# Side-chain chemistry at a minibinder interface with a nucleotide pyrophosphohydrolase

A helical surface that mixes glycines and methionines with charged residues poses an awkward chemical problem: a binder must cover the nonpolar patches without stripping water from charges that it cannot pair. Such a site, on a nucleotide pyrophosphohydrolase from Streptomycetaceae, was the target of a 72-residue minibinder made of two helices and a long connecting loop. All structures and effects described here were computed, and none rests on an experimental measurement.

Target sequence: MSLGELKKRAMRIHDLYDELNRRERGRGWMRDEYMLGFMGDVGDLAKLVMAEEGAREVPGGRAALEHELADCLWSVLILAHHYDVDLEEAFHRTMTELDDAISARLAEHGDAKPAGEDVD

Starting binder sequence: SYLEFLRKIFDALDRFTKKLKKIMGVKNPDEVGADLHEGKPLTDEEKAEAWALVAKNFKELGDITIAYKASQ

The two are predicted to dock like this:
């Protein structure tokens, strides 16, 4: 499934929540509310990571972790929307920059001369 | 032990996320599967309270970490 297809599904859910809030609570969420929601999503994800490492058992087990990973992805997609970010392009550009930088650093280590002795 | 440290971190995050869900008006904030994006719009006062809770959680996680390191 492409990032564009994931975005379309994420936006459908966003629009449903936004309509509920407009009808029942007077307005939809603003960017900072989506960011507060994401802070909570990260907290829940971190908690579930701790559970996978043996800290606690959680109701739902592995399915809870899967759900929370999906929630985090949803939040990133929705924040990108609210800031008018073309996330797919930004992701590809960022990955290319990192690939170039990391590959160059690895080539430096491969080309590094051994600590050597020389004359004299 | 490191496992006891992870449990303290888990418990702090659990308290944080449940309290944030309550501020944000999420139904049944203590239930598994309660999603933050189901929350209500916040007043400026509620936003400040939520951000204060975020800051308090970072401090609490730090305190737990410092205590663990001191016990090594």
């Amino acid at each position: 499934m492409s990032l564009g297809e994931l975005k379309k599904r994420a936006m459908r859910i966003h629009d449903l929540y936004d309509e509920l809030n407009r009808r029942e609570r007077g307005r939809g969420w603003m960017r900072d509310e989506y960011m507060l929601g994401f802070m909570g999503d990260v907290g829940d994800l971190a908690k579930l990571v701790m559970a996978e490492e043996g800290a606690r058992e959680v109701p739902g087990g592995r399915a809870a972790l899967e759900h929370e990973l999906a929630d985090c992805l949803w939040s990133v997609l929705i924040l990108a929307h609210h800031y008018d970010v073309d996330l797919e392009e930004a992701f590809h550009r960022t990955m290319t920059e990192l690939d170039d930088a990391i590959s160059a650093r690895l080539a430096e280590h491969g080309d590094a001369k051994p600590a050597g002795e020389d004359v004299d | 032990s490191y496992l006891e440290f992870l449990r303290k971190i888990f418990d702090a995050l659990d308290r944080f996320t449940k309290k944030l869900k309550k501020i944000m008006g999420v139904k049944n904030p203590d239930e598994v599967g309660a999603d933050l994006h189901e929350g209500k719009p916040l007043t400026d006062e509620e936003k400040a309270e939520a951000w204060a809770l975020v800051a308090k959680n970072f401090k609490e996680l730090g305190d737990i970490t410092i205590a663990y390191k001191a016990s090594q």

A script chose the mutations. Each variant was built from, and compared with, the incumbent, meaning the best design up to that point. Residues belong to the binder unless marked as the target's.

## 1. Leu36Phe

In the binder's loop, Leu36 lay against target Gly37 and Gly40. The phenylalanine variant was predicted to bind more tightly and became the incumbent. Phe36 covered the same glycines, and Met24 gained contact with target Gly37. Glycines leave the backbone of a helix exposed, and a broad, flat ring probably covered that surface better than a branched chain.

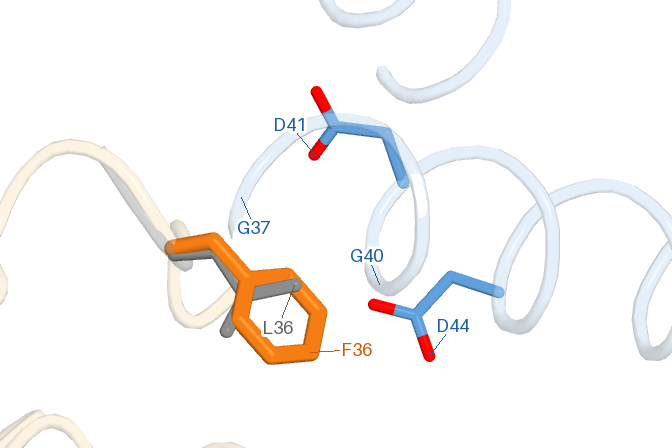
Leu36Phe, with the old side chain gray, the new one orange, and target Gly37, Gly40, Asp41 and Asp44 blue. In every panel, a dashed line is a polar contact in that particular model; the text counts only contacts that most of the models share.

## 2. Leu13Asp

Leu13, in the first helix, rested on target Ala46 and Lys47. Aspartate here was expected to reduce affinity. It touched target Gly43, Lys47 and Met50 but formed no salt bridge with the lysine, so the likely cost was a partly buried charge without a partner.

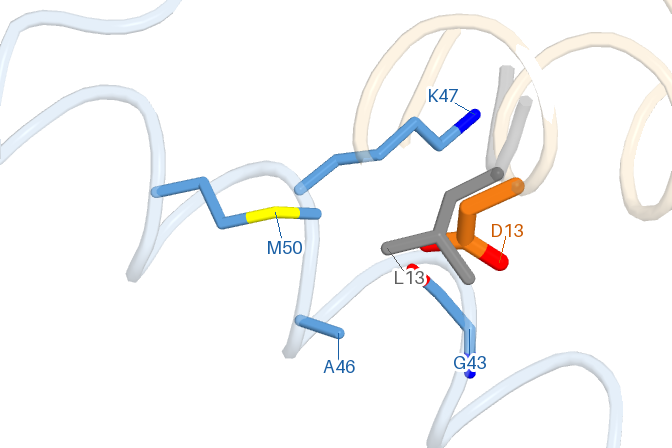
Leu13Asp beside target Gly43, Ala46, Lys47 and Met50.

## 3. Leu13Arg + Leu20Ile + His37Arg + Pro41Phe

Leu13 contacted target Ala46 and Lys47, while Leu20 grazed target Leu36 and Gly40. In the loop, His37 met target Tyr17 and Trp74, and Pro41 nestled among target Asn21, Arg25, Arg27 and Trp29. This variant was predicted to bind far more weakly. It could not be placed reliably on the target, leaving its contacts unknown. Losing the rigid proline may have disturbed the loop, but no mutation was isolated.

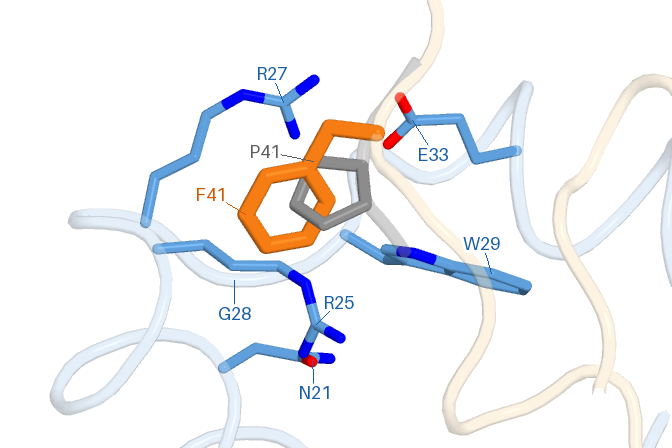
Pro41Phe with target Asn21, Arg25, Arg27 and Trp29.

## 4. Leu6Gly + Leu13Val + Phe36Leu + Ala50Asp

Leu6 touched target Met50, Leu13 met target Ala46 and Lys47, Phe36 covered the target glycines, and Ala50 in the second helix faced target Leu36. Together, the mutations were expected to reduce affinity greatly. Gly6 only skimmed target Met50 and Ala55, Val13 met target Gly43 and Lys47, and Asp50 set a charge against target Leu36. Lost nonpolar coverage probably mattered, including the reversal of the favorable Leu36Phe.

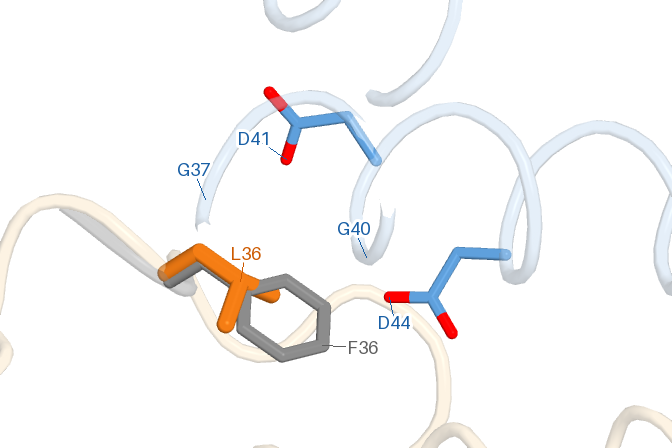
Phe36Leu over target Gly37, Gly40, Asp41 and Asp44.

## 5. Asp14Trp

Asp14 of the first helix formed a salt bridge with target Lys47. With tryptophan in its place, the design was predicted to bind more weakly. The indole still lay against that lysine, but contact alone apparently could not replace the charge pair. Like charges also drew together: Lys21 with target Lys47, and Asp35 with target Glu68.

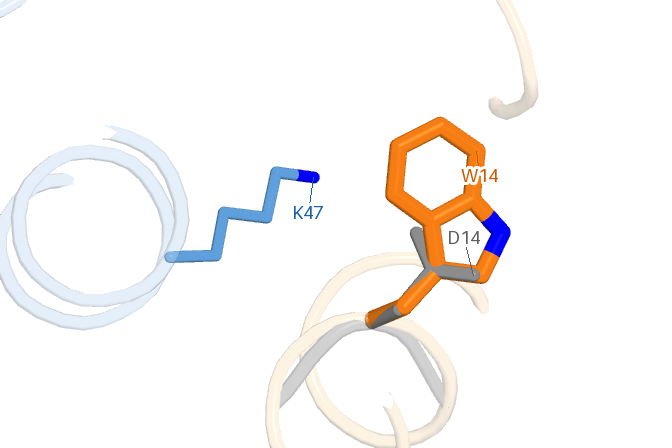
Asp14Trp next to target Lys47.

## 6. Lys27Glu + Val32Ile + Glu38Phe + Val54Thr

In the loop, Lys27 had no stable partner, Val32 touched target Pro59, and Glu38 met target Tyr17 while making a backbone hydrogen bond to target Arg25. Val54, in the second helix, contacted target Met39. The combination was expected to reduce affinity. Ile32 and Phe38 kept their predecessors' contacts, but Thr54 scarcely reached target Met39, and Phe16 lost it. Poorer coverage of that methionine may have outweighed new hydrogen bonds from His37 to target Asp41 and Ser75.

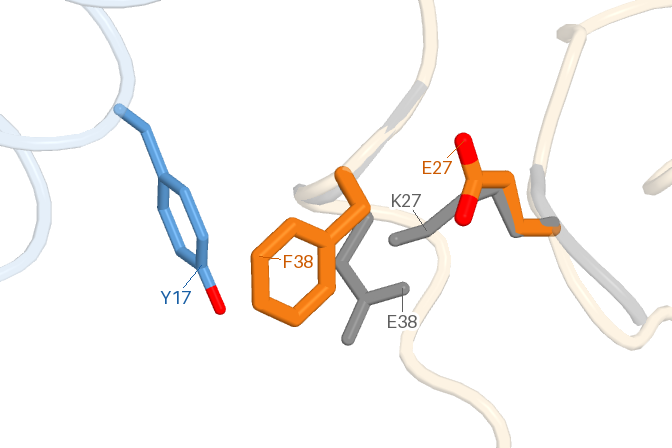
Glu38Phe and Lys27Glu, shown with target Tyr17.

## 7. Val32Ile + Glu38Lys + Val54Ile + Gly62Arg

Val32 touched target Pro59, Glu38 engaged target Tyr17 and Arg25, and Val54 met target Met39; Gly62 had no persistent contact. Predicted affinity was essentially unchanged, and the incumbent stayed. The new residues kept the same partners, although Phe16 lost target Met39 and Trp51 lost target Met35. Position 38 plausibly tolerated charge reversal because its hydrogen bond used the backbone.

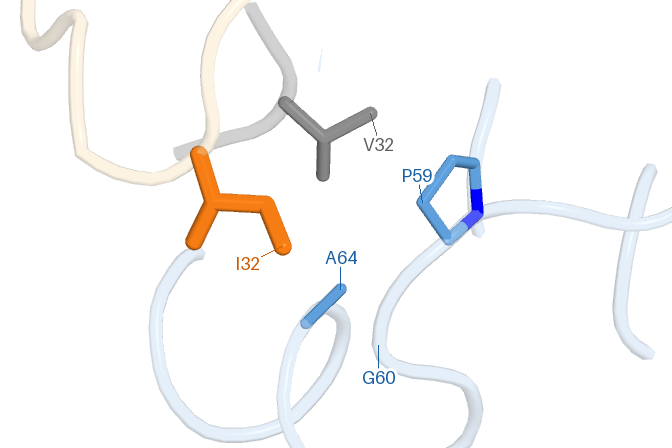
Val32Ile near target Pro59, Gly60 and Ala64.

## 8. Ala34Asn

Loop residue Ala34 only brushed target Asp44. The asparagine variant was predicted to bind about as tightly and was not retained. Asn34 found no lasting partner, suggesting that this side chain contributed little to the interface.

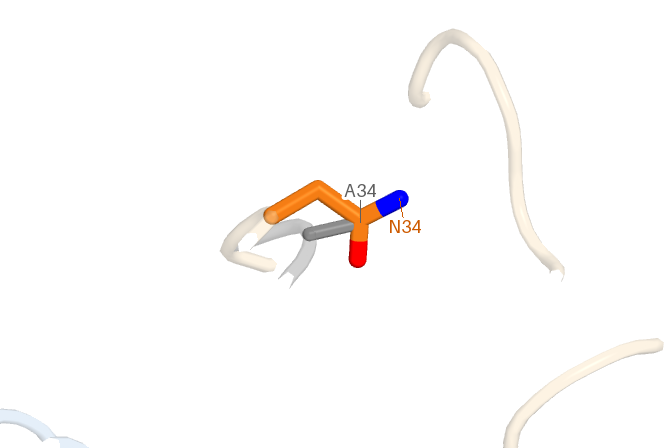
Ala34Asn, with no target residue close enough to be drawn.

## 9. Leu6Glu + Phe10Leu + Leu20Tyr + Val54Ile

Leu6 and Phe10 shared target Met50, and Phe10 also reached target Lys47, Arg56 and Val58. Leu20 grazed target Leu36 and Gly40, and Val54 met target Met39. Far weaker binding was predicted, and no dependable model of the complex emerged. Adding a charge and removing a ring beside target Met50 could have spoiled that patch, although the other mutations may have contributed.

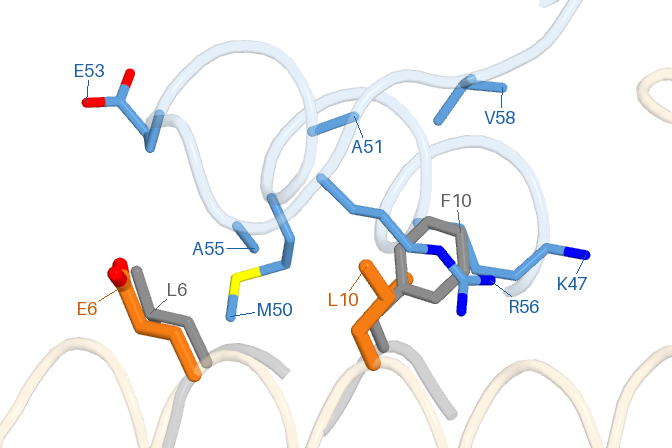
Phe10Leu and Leu6Glu with target Lys47, Met50, Glu53, Arg56 and Val58.

## 10. Lys21Arg + Lys27Ala + Val32Ile + Glu38Ser

Lys21, in the first helix, formed a salt bridge with target Asp44, whereas Lys27 lacked a stable partner. Val32 touched target Pro59, and Glu38 engaged target Tyr17 and Arg25. These mutations were expected to enhance affinity, and all were carried forward. Arg21 preserved the bridge, Ser38 kept the existing contacts, and Ile32 now lay against target Lys47 and Val58. That repacking may have helped, but Val32Ile had also appeared in variants 6 and 7 without it, so the credit remained with the set.

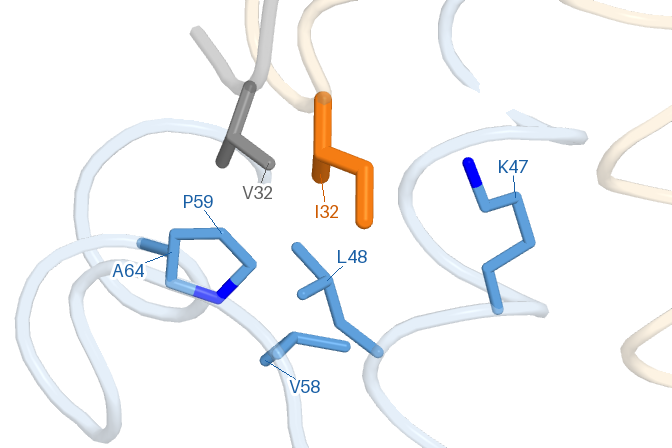
Val32Ile among target Lys47, Leu48, Val58 and Pro59.

## 11. Leu6Glu + Ile9Leu + Phe10Tyr + Trp51Tyr

Leu6, Ile9 and Phe10 clustered around target Met50, while Trp51 in the second helix spanned target Met35, Leu36 and Met39. The variant was predicted to bind more weakly. Leu9 and Tyr10 preserved their contacts, but Glu6 hardly reached target Met50, Tyr51 retained only target Leu36, and Phe58 lost target Met39. Thinner coverage of the target's methionines was the likely cause.

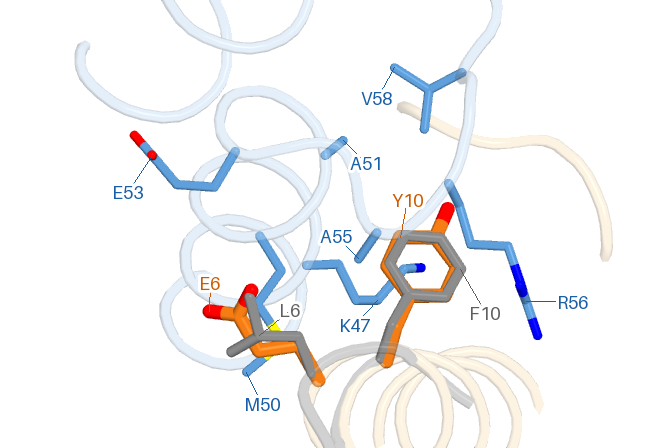
Phe10Tyr and Leu6Glu with target Lys47, Met50, Glu53, Arg56 and Val58.

## 12. Asp14Leu + Leu20Ala + Ser38Glu + Lys47Glu

Asp14 paired with target Lys47, Leu20 grazed target Leu36 and Gly40, and Ser38 engaged target Tyr17 and Arg25. The binder's own Lys47, in the second helix, bridged to target Asp32 and touched target Glu33. The changes were expected to reduce affinity sharply, and the binding geometry was uncertain. Removing both salt bridges, while placing a carboxylate near the target's acids, offered a plausible explanation.

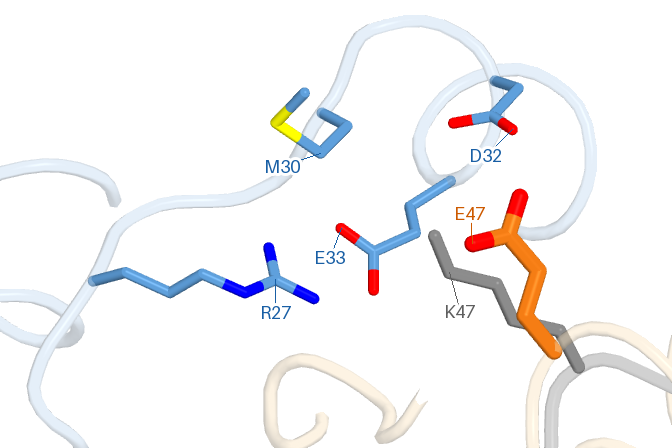
Binder Lys47Glu with target Arg27, Met30, Asp32 and Glu33.

## 13. Phe36Tyr + Leu42Met + Lys47Phe + Val54Phe

Phe36 covered target Gly37 and Gly40, and Leu42 made backbone hydrogen bonds to target Arg27 and Glu33. Lys47 paired with target Asp32, and Val54 touched target Met39. This design was predicted to bind much more weakly. Tyr36 nevertheless added hydrogen bonds to target Gly40 and Asp44, and Met42 and Phe47 reached target Leu36. The lost salt bridge may have outweighed these gains, as may crowding by Phe54, since Phe58 lost target Met39.

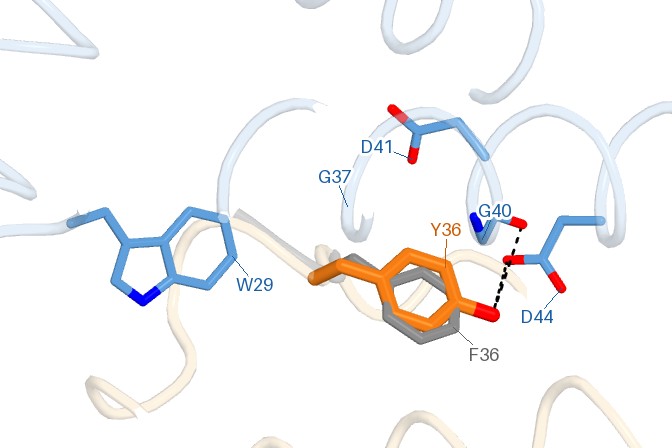
Phe36Tyr with target Trp29, Gly37, Gly40, Asp41 and Asp44.

## 14. Leu13Asp

In the incumbent from variant 10, Leu13 still rested on target Ala46 and Lys47. Aspartate was again expected to reduce affinity. It contacted target Gly43 and Lys47 without a salt bridge, and Trp51 lost target Met39. The same result in a second background supported the inference that this position disfavored a small, charged side chain.

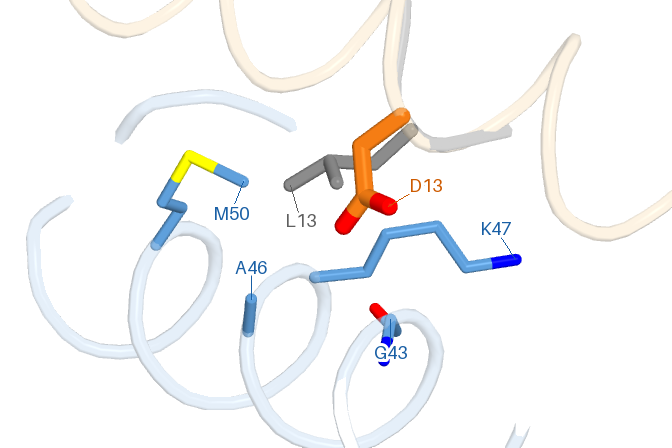
Leu13Asp with target Gly43, Ala46, Lys47 and Met50.

## 15. Leu13Met + Phe36Tyr + His37Trp + Lys47Ala

Leu13 met target Ala46 and Lys47, Phe36 covered the target glycines, His37 touched target Tyr17 and Trp74, and binder Lys47 paired with target Asp32. Weaker binding was predicted. Met13 and Trp37 kept those partners, and Tyr36 hydrogen-bonded to target Asp44, but Ala47 lost the salt bridge. As in variant 13, the effect of that loss could not be separated from that of the added hydroxyl.

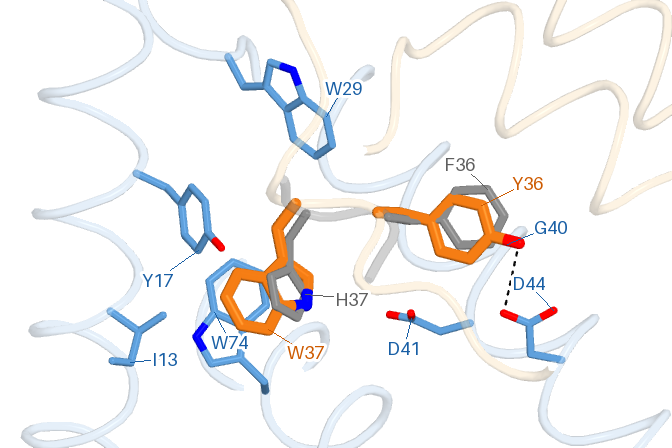
Phe36Tyr and His37Trp with target Tyr17, Gly40, Asp41, Asp44 and Trp74.

## 16. Arg7Leu + Arg21Ala + Gly33Ala + Ser38Asp

Arg7 hydrogen-bonded to the backbone of target Ala55, and Arg21 paired with target Asp44. Gly33 skimmed target Asp44, His67 and Glu68, while Ser38 engaged target Tyr17 and Arg25. The set was expected to reduce affinity. Leu7 touched only target Arg56, Ala21 lost the bridge, and Asp38 lacked the backbone bond to target Arg25. These polar losses probably exceeded the gains, which included contact between Ala33 and target Asp44 and new hydrogen bonds to target Lys47.

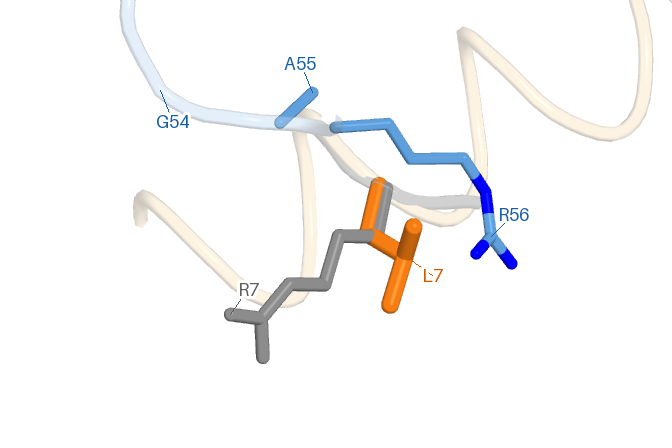
Arg7Leu beside target Gly54, Ala55 and Arg56.

## 17. Leu13Tyr + Lys18Val + Asp30Glu + Lys69Leu

Leu13 lay on target Ala46 and Lys47; Lys18, Asp30 and Lys69 had no lasting contact with the target. The variant was predicted to bind more tightly and became the incumbent. Tyr13 extended its coverage to target Gly43, and Thr17 gained a hydrogen bond to target Lys47. A ring over another exposed glycine was a plausible reason, though indirect effects of the other mutations could not be excluded.

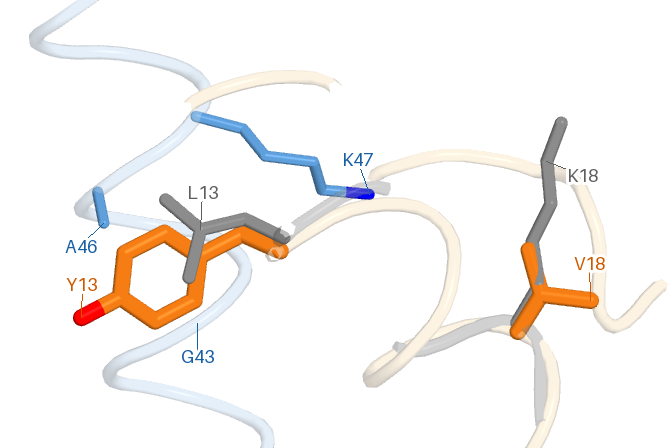
Leu13Tyr and Lys18Val with target Gly43, Ala46 and Lys47.

## 18. Thr17Lys + Asp35Leu + His37Tyr + Gly39His

Thr17 sat against target Gly43, Asp44 and Lys47. Asp35 and His37 hydrogen-bonded to target His67 and Asp41, respectively, and Gly39 made backbone bonds to target Asn21, Arg25 and Trp29. These mutations were expected to reduce affinity severely. No trustworthy bound arrangement was obtained, but larger residues at the closely fitted positions 17 and 39 might have disrupted this hydrogen-bond network.

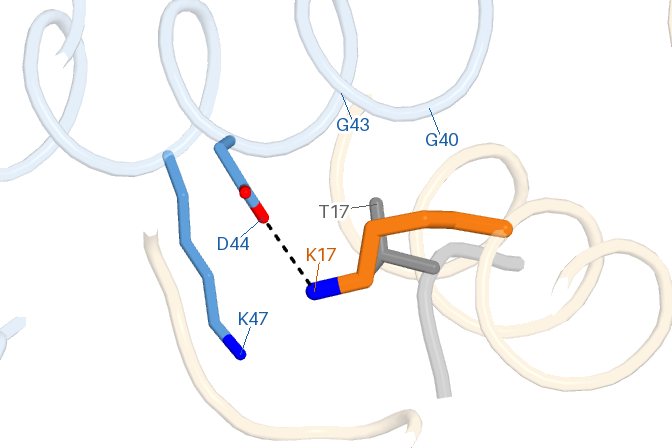
Thr17Lys with target Gly40, Gly43, Asp44 and Lys47.

## 19. Tyr13Asp + Arg21Asn + His37Val + Ala50Gln

Tyr13 covered target Gly43, Ala46 and Lys47, and Arg21 paired with target Asp44. His37 engaged target Tyr17, Asp41, Asp71 and Trp74, while Ala50 faced target Leu36. The variant was predicted to bind far more weakly, and its position on the target was unresolved. Aspartate at position 13 had already been unfavorable alone, and replacing the polar partners of target Asp41 and Asp44 probably added to the cost.

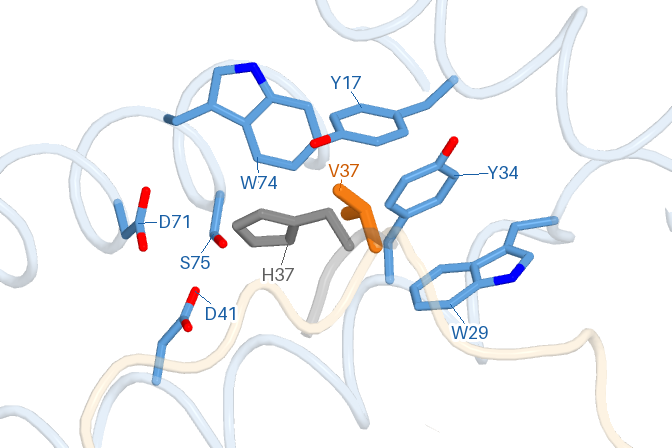
His37Val among target Tyr17, Asp41, Asp71 and Trp74.

## The final design

Variant 17 was the best overall and was predicted to bind far more tightly than the starting design, in a confidently modelled complex. It combined the mutations of variants 1, 10 and 17.

Final binder sequence: SYLEFLRKIFDAYDRFTVKLRKIMGVANPEEIGADFHSGKPLTDEEKAEAWALVAKNFKELGDITIAYLASQ

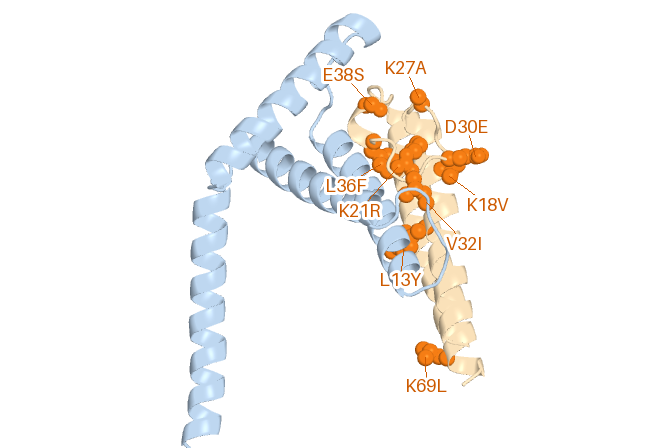
The final complex, with the target pale blue, the binder pale orange, and side chains that differ from the start as orange spheres.

## What this target wants from a binder

The predictions favored aromatic rings over the target's exposed glycines: phenylalanine at binder position 36, the only gain isolated by a single mutation, and, less certainly, tyrosine at 13. They also favored nonpolar cover for target Met50 from Leu6, Ile9 and Phe10, and for the patch of target Met35, Leu36 and Met39 from Phe16, Ala50, Trp51, Val54 and Phe58.

Around these patches, the preferred designs paired binder Asp11, Asp14, Arg21 and Lys47 with target Arg56, Lys47, Asp44 and Asp32, respectively. They kept the hydrogen bonds of Arg7, Thr17 and His37, along with the loop's Gly39 and Pro41. Positions 34 and 38 appeared more permissive.

Single mutations argued against aspartate at 13 and against trading the salt bridge at 14 for bulk. Combined mutations suggested avoiding charges at 6 and 50, loss of the lysine at 47, and larger residues at 39 and 41. Added contacts did not reliably improve predicted affinity when an existing charge pair or nonpolar patch was given up.